Tracing mutations in a minibinder against a heme oxygenase-like protein

The starting design was a helical minibinder of 69 residues, modelled against a heme oxygenase-like protein from Granulicella tundricola.

Target sequence: MRMGLGRSEYVFCLQRLHGVVAAWEKAATGHVGDAIRPEWLRSVVKQRLRRPMLERDLAHFNVMNVGAGGPVLPEFQSISSLLGAMYVMEGSTLGGQLIGRHVDRVLGLVDGEGSAYFHGHRELTGSMWREFCGVLEAEIPETDGDATVAAAKAMFQMFGAWMQGSKP

Starting binder sequence: IVKRLIELPAGEGSPVDQFEVLYRPLFLGNKKPEDLTPEEKKFFKDARKFWKENDGDFDKTNEFMEKNL

The two are predicted to dock like this:
């Protein structure tokens, strides 16, 4: 783990994360082609919103206006492609407690104040991942498998490029 | 569909890839993949293997990563 992580570098990372997460959560709560969004999908998305955690973290560092910068996400044309992209957003919680504890130690954060995003759902992370995988198995038709995988790969590439890019 | 996603090849977006790539500045700095130490490369290789062998279990994979990081 990096011992020399600075406060400003961490805040920049939080700002980049806010850009992706805000864009994703706007897309995930918006239209899916011409389909009416079923209640189970709205519930699954609502249970996993993390934008408020990032905004609370940024407020801890006195960053109140997180601005306009974020990637442009395509409108999802099917529920299966939205769930494929969601696989990446949910998968990004892997190792979050590890990162959260590291950041807390290096920056002297108390009780996870400033690192709520990384601590995420804490002890519930495993069960929430298993529940999400259950949704994927239950709701994605076999014929949508290629589209789902393609959406996951595309979301990963976009997220990675955004996080590695310079300030917008 | 879950099995296909869990078994994505290295670099194609599994949660271990996501951990490595998305949060790189926080624990690897600006290191490029070719600049990783043999120990860092082995950690991610072993974590991907563990992830696949354990059917994408978050709790087990997080425990593995904590013990080996």
């Amino acid at each position: 783990m990096r011992m020399g992580l600075g406060r400003s570098e961490y805040v920049f990372c939080l700002q980049r994360l806010h850009g992706v997460v805000a864009a994703w959560e706007k897309a995930a709560t918006g239209h899916v082609g011409d389909a009416i969004r079923p209640e189970w999908l709205r519930s699954v998305v609502k249970q996993r919103l993390r934008r408020p955690m990032l905004e609370r973290d940024l407020a801890h560092f006195n960053v109140m206006n997180v601005g306009a910068g974020g990637p442009v996400l395509p409108e999802f044309q099917s529920i299966s492609s939205l769930l494929g992209a969601m696989y990446v957003m949910e998968g990004s919680t892997l190792g979050g407690q590890l990162i959260g504890r590291h950041v807390d130690r290096v920056l002297g954060l108390v009780d996870g104040e400033g690192s709520a995003y990384f601590h995420g759902h804490r002890e519930l992370t495993g069960s929430m991942w298993r529940e999400f995988c259950g949704v994927l198995e239950a709701e994605i038709p076999e014929t949508d498998g290629d589209a789902t995988v393609a959406a996951a790969k595309a979301m990963f590439q976009m997220f990675g490029a955004w996080m590695q890019g310079s300030k917008p | 569909i879950v099995k296909r996603l869990i078994e994505l090849p290295a670099g194609e977006g599994s949660p271990v890839d996501q951990f490595e790539v998305l949060y790189r500045p926080l624990f690897l700095g600006n290191k490029k993949p070719e600049d990783l130490t043999p120990e860092e490369k082995k950690f991610f290789k072993d974590a991907r293997k563990f992830w696949k062998e354990n059917d994408g279990d978050f709790d087990k994979t997080n425990e593995f990563m904590e013990k080996n990081l």

Every structure here was computed, and every binding outcome was a prediction drawn from a modelled interface, not a measurement.

The binder's N-terminus and first helix lay against target Leu136, Glu137 and Val149. Its second helix ran past target Ser92, Phe156 and Phe159 toward Cys13, while its fourth covered target Leu94, Leu98 and Trp129. Each mutant was built on, and compared with, the best design so far, called the incumbent, which changed only when bettered.

The first mutant changed Thr61 to Leu, beside target Leu94, and terminal Leu69 to Ile, beside target Met1 and Leu98. Its predicted binding was about the same as the incumbent's. Leu61 found no new partner and Ile69 kept only target Leu98, so the extra hydrophobic surface apparently added little.

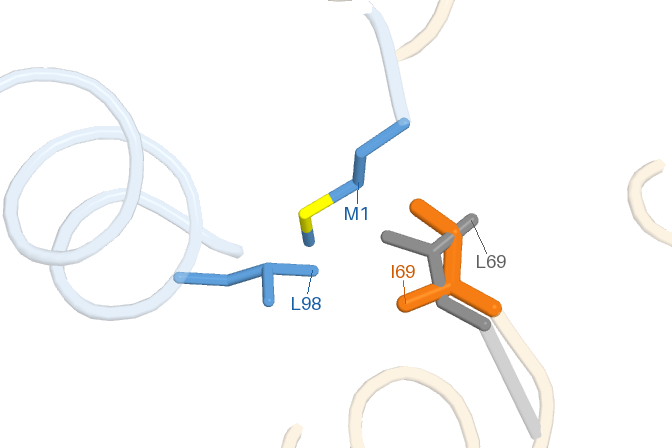
Leu69 to Ile near target Met1 and Leu98, with the old side chain gray, the new one orange and target residues blue. Here and below, any dashes link polar atoms that lie close in one sampled model; the text follows the consensus of the predictions, so the two can differ.

Glu12 to Arg altered a loop residue salt-bridged to target Lys153, and Phe19 to Arg replaced a second-helix ring lying on target Gly95 and Ile99. Carrying both, the binder was impaired in predicted binding. Arg19 hydrogen-bonded to the target backbone, but the salt bridge vanished. Placing a positive charge near lysine probably hurt.

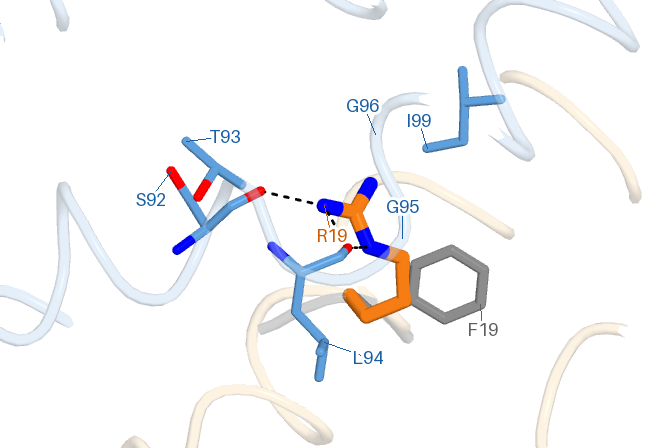
Phe19 to Arg near target Ser92, Leu94, Gly95 and Ile99.

Asp17 to Gln, beside target Phe156, came with Phe19 to Asn, again over target Gly95 and Ile99. With these in place, the binder was predicted to match the incumbent. Gln17 kept its neighbour, and Asn19 hydrogen-bonded to the backbone of target Leu94. Binder Leu22 reached target Ile99, perhaps compensating for the missing ring.

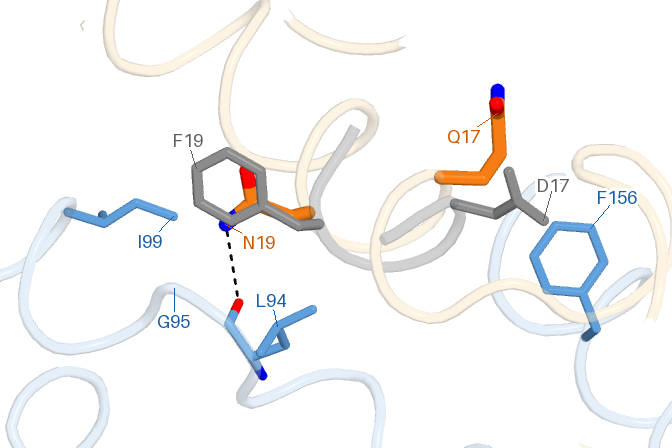
Phe19 to Asn and Asp17 to Gln near target Leu94, Ile99 and Phe156.

Ile1 to Val shortened a residue nestled among target Leu136, Glu137, Ile140, Gly145 and Thr148. Phe58 to Tyr modified a fourth-helix ring against target Gly91, Thr93, Leu94, Thr125 and Trp129. Calculations indicated that the pair was neutral toward complex formation. Val1 lost target Leu136 and Glu137, while Tyr58 hydrogen-bonded to target Thr93 and nearby backbone. Gains and losses may have cancelled.

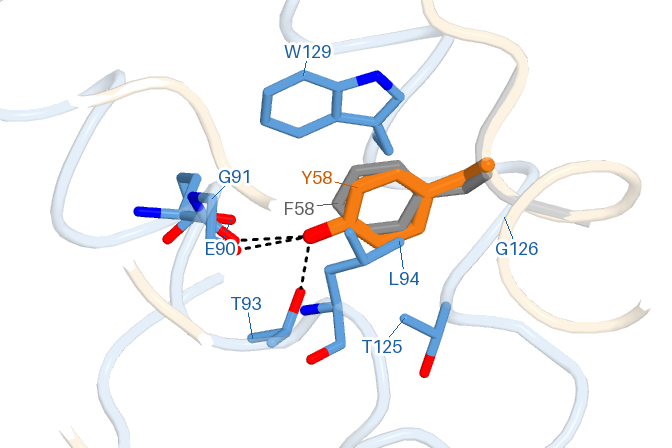
Phe58 to Tyr near target Glu90, Thr93, Leu94 and Trp129.

Next, Ile1 to Tyr, in the same niche, accompanied Leu69 to Ala, by target Met1 and Leu98. Predicted binding deteriorated. Tyr1 left the niche for target Glu137 and Glu142, binder Val2 lost its backbone hydrogen bond, and Ala69 no longer reached target Met1. The ring was possibly too bulky for the isoleucine's place.

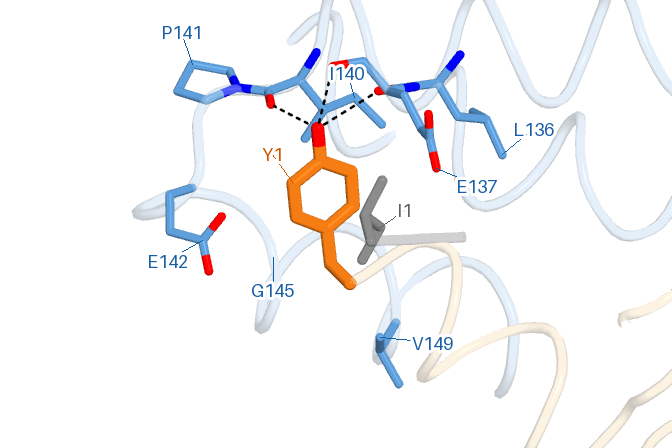
Ile1 to Tyr near target Leu136, Glu137, Ile140 and Glu142.

In the first helix, Val2 to Ile changed a contact with target Cys133, Leu136 and Glu137, and Leu5 to Glu one with target Tyr87 and Val149. This variant was predicted to be a far weaker binder. The pose shifted, Ile2 only grazed the target, and Glu5 lay near target Glu142. Exchanging a hydrophobic anchor for charge repulsion was a likely cause.

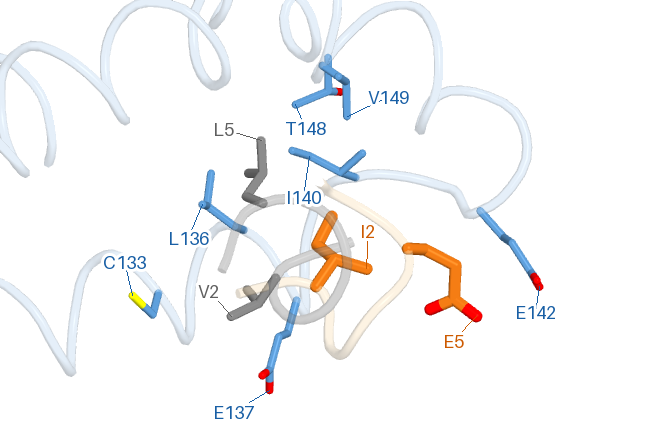
Val2 to Ile and Leu5 to Glu near target Glu137, Glu142 and Val149.

Gly13 to Leu enlarged a loop residue that skimmed target Tyr87 and Phe156, while Leu26 to Glu altered a second-helix contact with target Leu5, Tyr10, Cys13 and Phe118. Carrying both, the binder was essentially unchanged in modelled binding. Leu13 settled against target Tyr87, Ala152, Lys153 and Phe156, perhaps offsetting the departure of charged Glu26 from its hydrophobic patch.

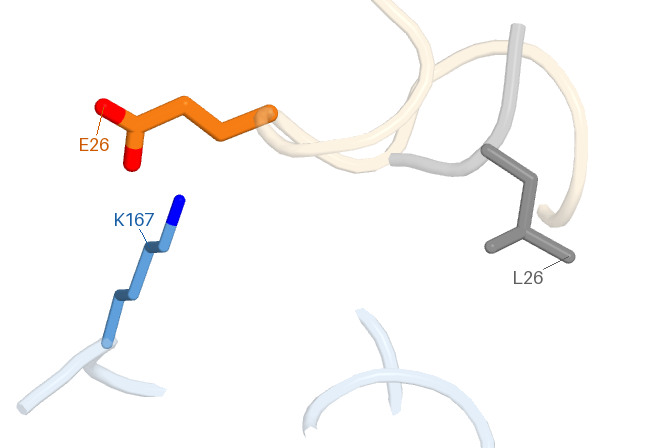
Leu26 to Glu near target Lys167, with the old binder laid onto the new pose.

Phe58 to Met replaced the ring by target Leu94 and Trp129, and Asn62 to Lys replaced a hydrogen-bond partner of target Gly95's backbone. The mutant matched the incumbent in predicted binding. Met58 retained target Gly91, Leu94 and Trp129, and Lys62 met target Gln97. A flexible nonpolar chain seemed able to stand in for the ring.

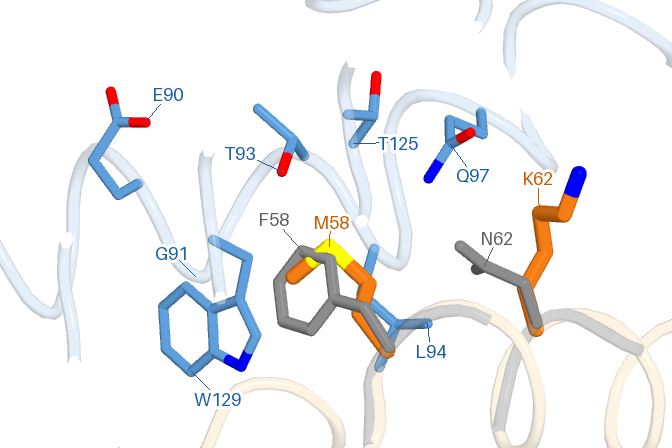
Phe58 to Met and Asn62 to Lys near target Leu94, Gln97 and Trp129.

Pro15 to Asp, early in the second helix against target Tyr87, Gly91, Leu94 and Trp129, was paired with Phe58 to Tyr on the adjoining surface. Calculations indicated that this disfavored complex formation. The binder moved, Asp15 had no lasting partner, and Tyr58 lacked its earlier hydrogen bonds. Since tyrosine had been tolerated before, a charge on proline's nonpolar site was the likelier culprit.

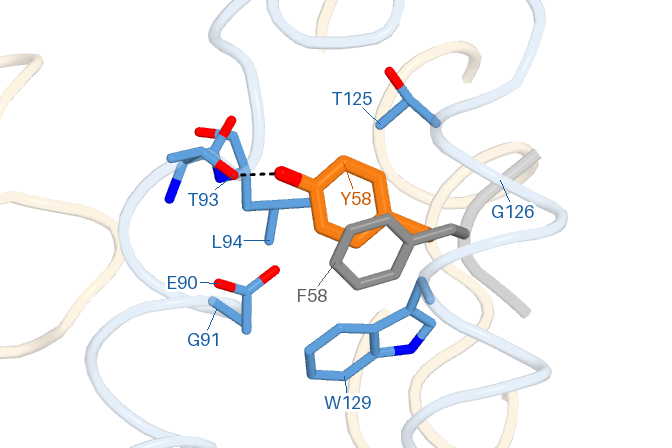
Phe58 to Tyr near target Gly91, Leu94 and Trp129.

Arg4 to His changed a first-helix residue that salt-bridged target Asp146 and touched Val149, alongside Gly13 to Leu in the loop near target Phe156. Predicted binding held steady. His4 lost the bridge, whereas Leu13 rested on target Ala152, Lys153 and Phe156, suggesting another even trade.

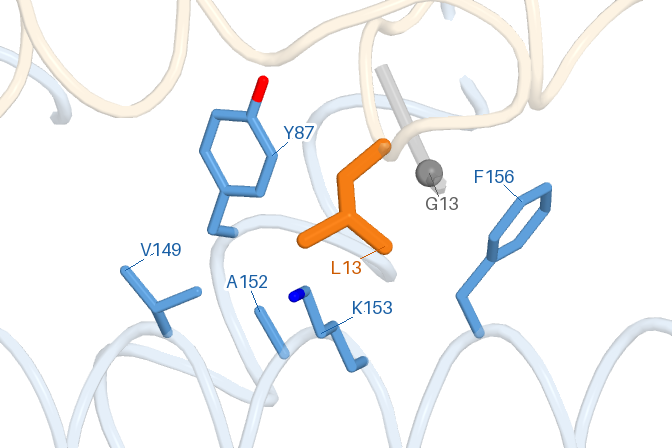
Gly13 to Leu near target Ala152, Lys153 and Phe156.

Leu22 to Ile, against target Phe159, came with Leu26 to Met, in the patch around target Tyr10 and Cys13. This variant was a stronger predicted binder and became the incumbent. Ile22 spread across target Phe156, Phe159, Gly160 and Met163, and Met26 touched target Cys13 and Met163. Fuller coverage of the hydrophobic target helix plausibly helped, though neither mutation was tested alone.

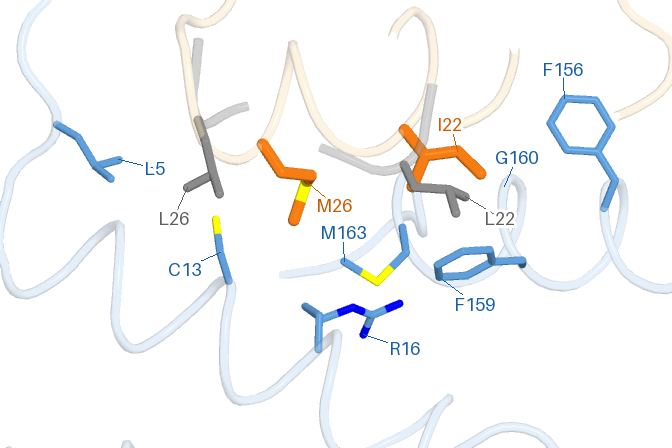
Leu26 to Met and Leu22 to Ile near target Cys13, Phe156, Phe159 and Met163.

Gly13 to Tyr added a ring where glycine brushed target Val88 and Phe156, and Glu66 to Trp replaced the fourth helix's salt-bridge partner for target Arg101. Carrying both, the binder was severely impaired in predicted binding. Tyr13 met target Lys153 and Phe156 and hydrogen-bonded to Gln157, while Trp66 lay on target Leu98 and Arg101. The lost bridge may have mattered, but the contacts hardly explained so large a drop.

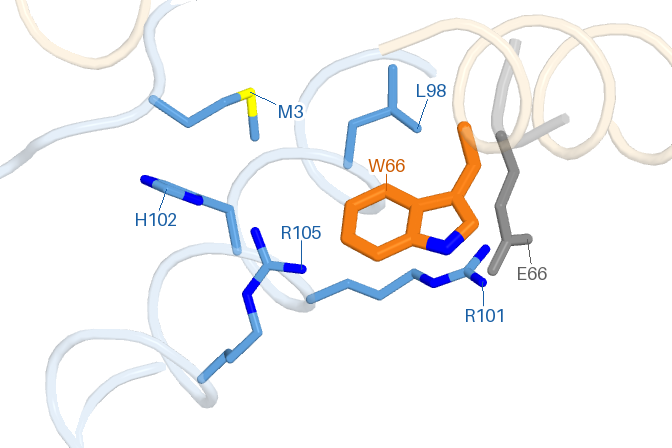
Glu66 to Trp near target Leu98, Arg101 and His102.

Gly13 to Val, in that same loop, was combined with Asp59 to Thr, at a fourth-helix position then only grazing target Gly126. The binder was predicted to underperform the incumbent badly. Its pose shifted, with Val13 against target Tyr87, Val88 and Gly91, Thr59 free of steady contact, and binder Glu12's salt bridge gone. A branched side chain may have strained a loop suited to glycine.

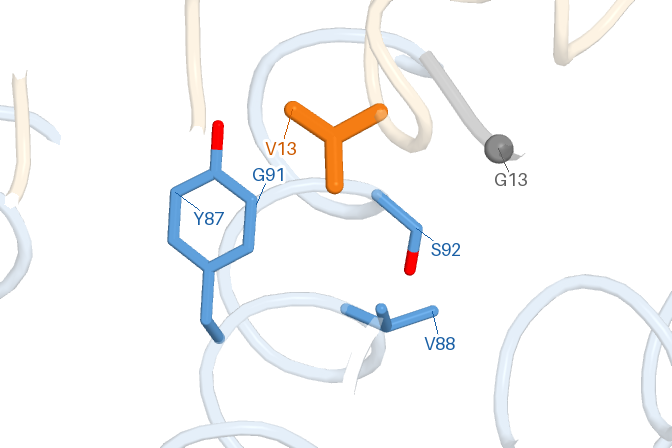
Gly13 to Val near target Tyr87, Val88 and Gly91, with the old binder laid onto the new pose.

Met26 to Leu restored the original residue where methionine touched target Cys13 and Met163, and Phe58 to Met again replaced the ring by target Leu94 and Trp129. Calculations indicated that the pair favored complex formation, and both were carried forward with Ile22. Leu26 contacted target Leu5, Tyr10 and Cys13, while Met58 kept just target Leu94 and Trp129. Refilling the leucine's patch may have helped, but the credit could not be divided.

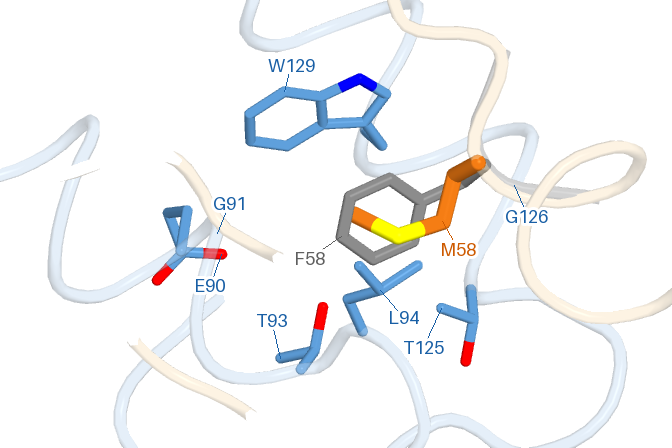
Phe58 to Met near target Leu94, Thr125 and Trp129.

Ile22 to Phe enlarged a residue now touching target Phe118 and Phe159, and Glu66 to Val altered the contact with target Leu98 and Arg101. Predicted binding deteriorated. Phe22 reached more widely, including target Val88, Ser92 and Phe156, but Val66 kept only target Leu98. Crowding by the ring or loss of the salt bridge could have outweighed the added contacts.

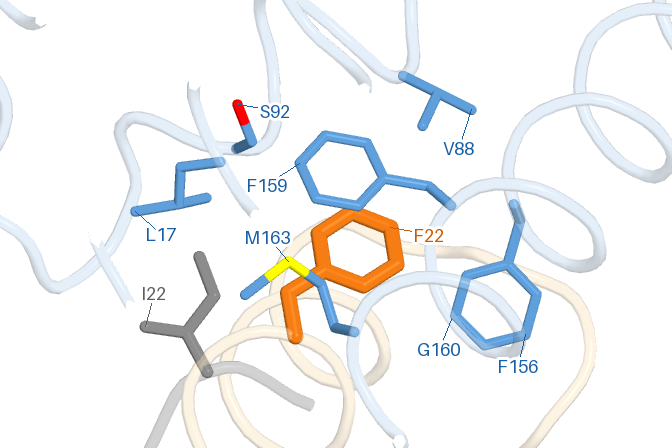
Ile22 to Phe near target Val88, Ser92, Phe156 and Phe159.

Gly13 to Ile, in the lightly engaged loop, accompanied Gln18 to Gly, where glutamine touched target Val88, Gly91 and Phe156 and hydrogen-bonded to Ser92's backbone. This variant was a weaker predicted binder. Ile13 met target Ala152, Lys153 and Phe156, but Gly18 made almost no contact. Glycine probably left a gap and may have loosened the second helix.

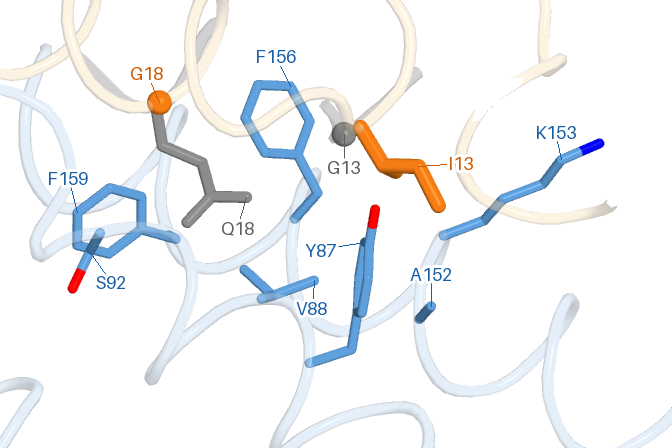
Gln18 to Gly and Gly13 to Ile near target Ser92, Lys153 and Phe156.

Gln18 to Thr, at the same site by target Ser92, was joined by Pro25 to Met, at a second-helix position lacking any steady partner. Carrying both, the binder improved in predicted binding and became the incumbent. Thr18 lost the hydrogen bond but fitted against target Ser92, Phe156 and Phe159. Met25 reached target Phe12, Cys13, Arg16 and Met163. This newly covered surface, and removing a helical proline, were plausible reasons, though Thr18 may have contributed.

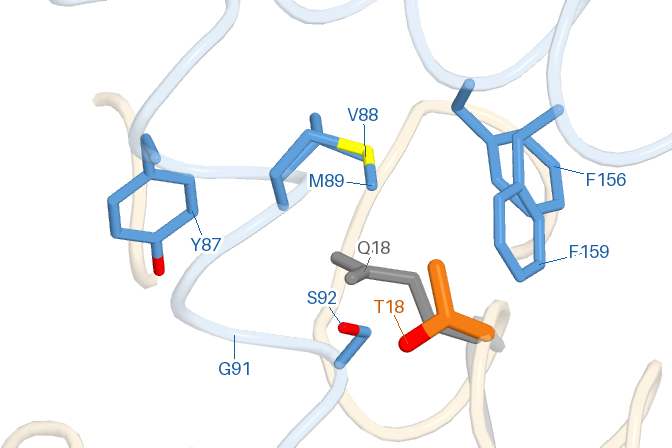
Gln18 to Thr near target Ser92, Phe156 and Phe159.

Ile1 to Arg, in the niche by target Leu136 and Ile140, came with Gly29 to His, in a loop skimming target Arg2. The binder was predicted to match the incumbent. Arg1 formed a salt bridge with target Glu137 and hydrogen bonds to nearby backbone, which seemingly repaid the lost nonpolar packing. His29 merely brushed target Glu9.

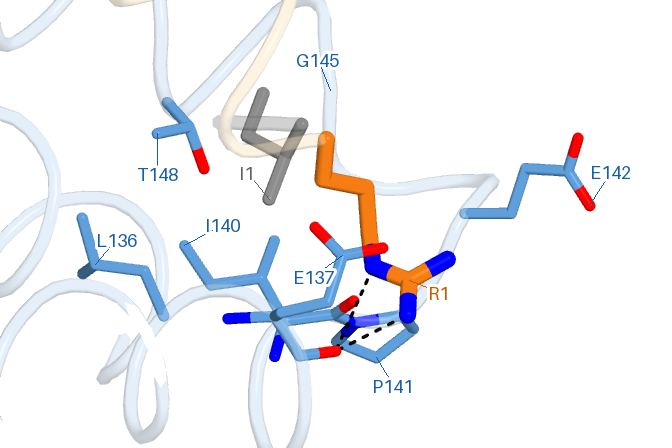
Ile1 to Arg near target Glu137, Ile140 and Glu142.

Val2 to Tyr, against target Cys133, Leu136 and Glu137, was paired with Phe27 to Leu, a second-helix contact for target Leu5, Ile99 and His102. Calculations indicated a neutral effect on complex formation. Tyr2 kept the same neighbours without the backbone hydrogen bond, and Leu27 exchanged target Leu5 for Met1. Both patches stayed covered, which probably sufficed.

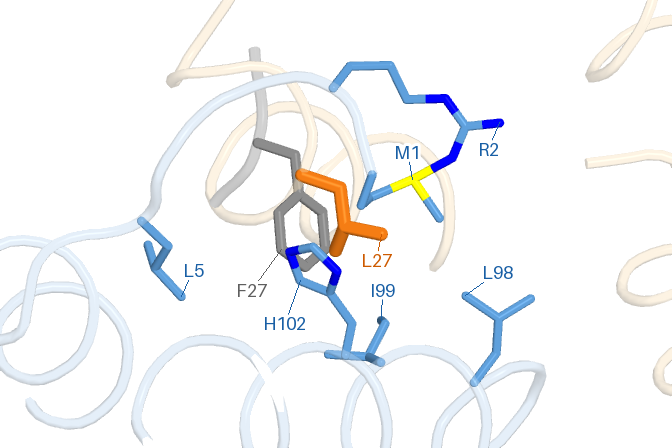
Phe27 to Leu near target Met1, Ile99 and His102.

The best design overall carried Gln18 to Thr, Leu22 to Ile, Pro25 to Met and Phe58 to Met. It was predicted to bind far better than the start, with a confidently modelled interface.

Final binder sequence: IVKRLIELPAGEGSPVDTFEVIYRMLFLGNKKPEDLTPEEKKFFKDARKFWKENDGDMDKTNEFMEKNL

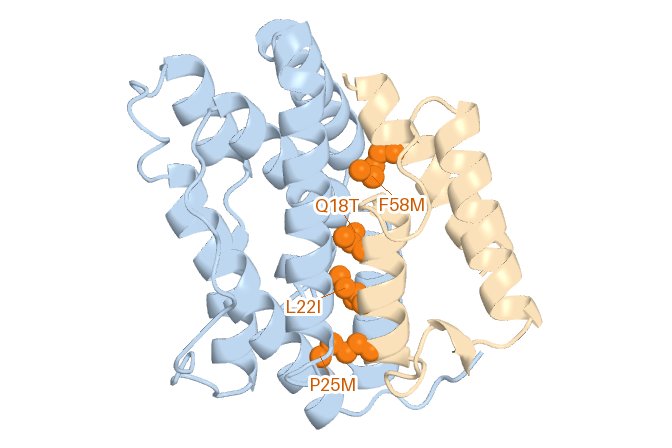
The whole final complex, with the target pale blue, the binder pale orange and side chains that differ from the start as orange spheres.

For this target, the predictions favored a largely nonpolar face on the binder's second helix: compact Thr18 and Ile22 by target Phe159, a long Met25 reaching target Phe12 and Met163, and Leu26 by target Tyr10 and Cys13. They also favored keeping binder Leu5 and Pro15 against target Tyr87, and methionine or an aromatic ring at position 58 over target Leu94 and Trp129. Glutamates at binder positions 12 and 66, facing target Lys153 and Arg101, appeared worth preserving.

Because mutations came in pairs, the cautions remained inferences. The predictions disfavored designs with acids at binder positions 5 or 15, arginines at 12 and 19, tyrosine at 1, glycine at 18 or phenylalanine at 22. Position 13 tolerated leucine, but no replacement for its glycine came with a gain. Overall, they favored well-fitted hydrophobic side chains that preserved the pose and the flanking charge pairs over added bulk alone.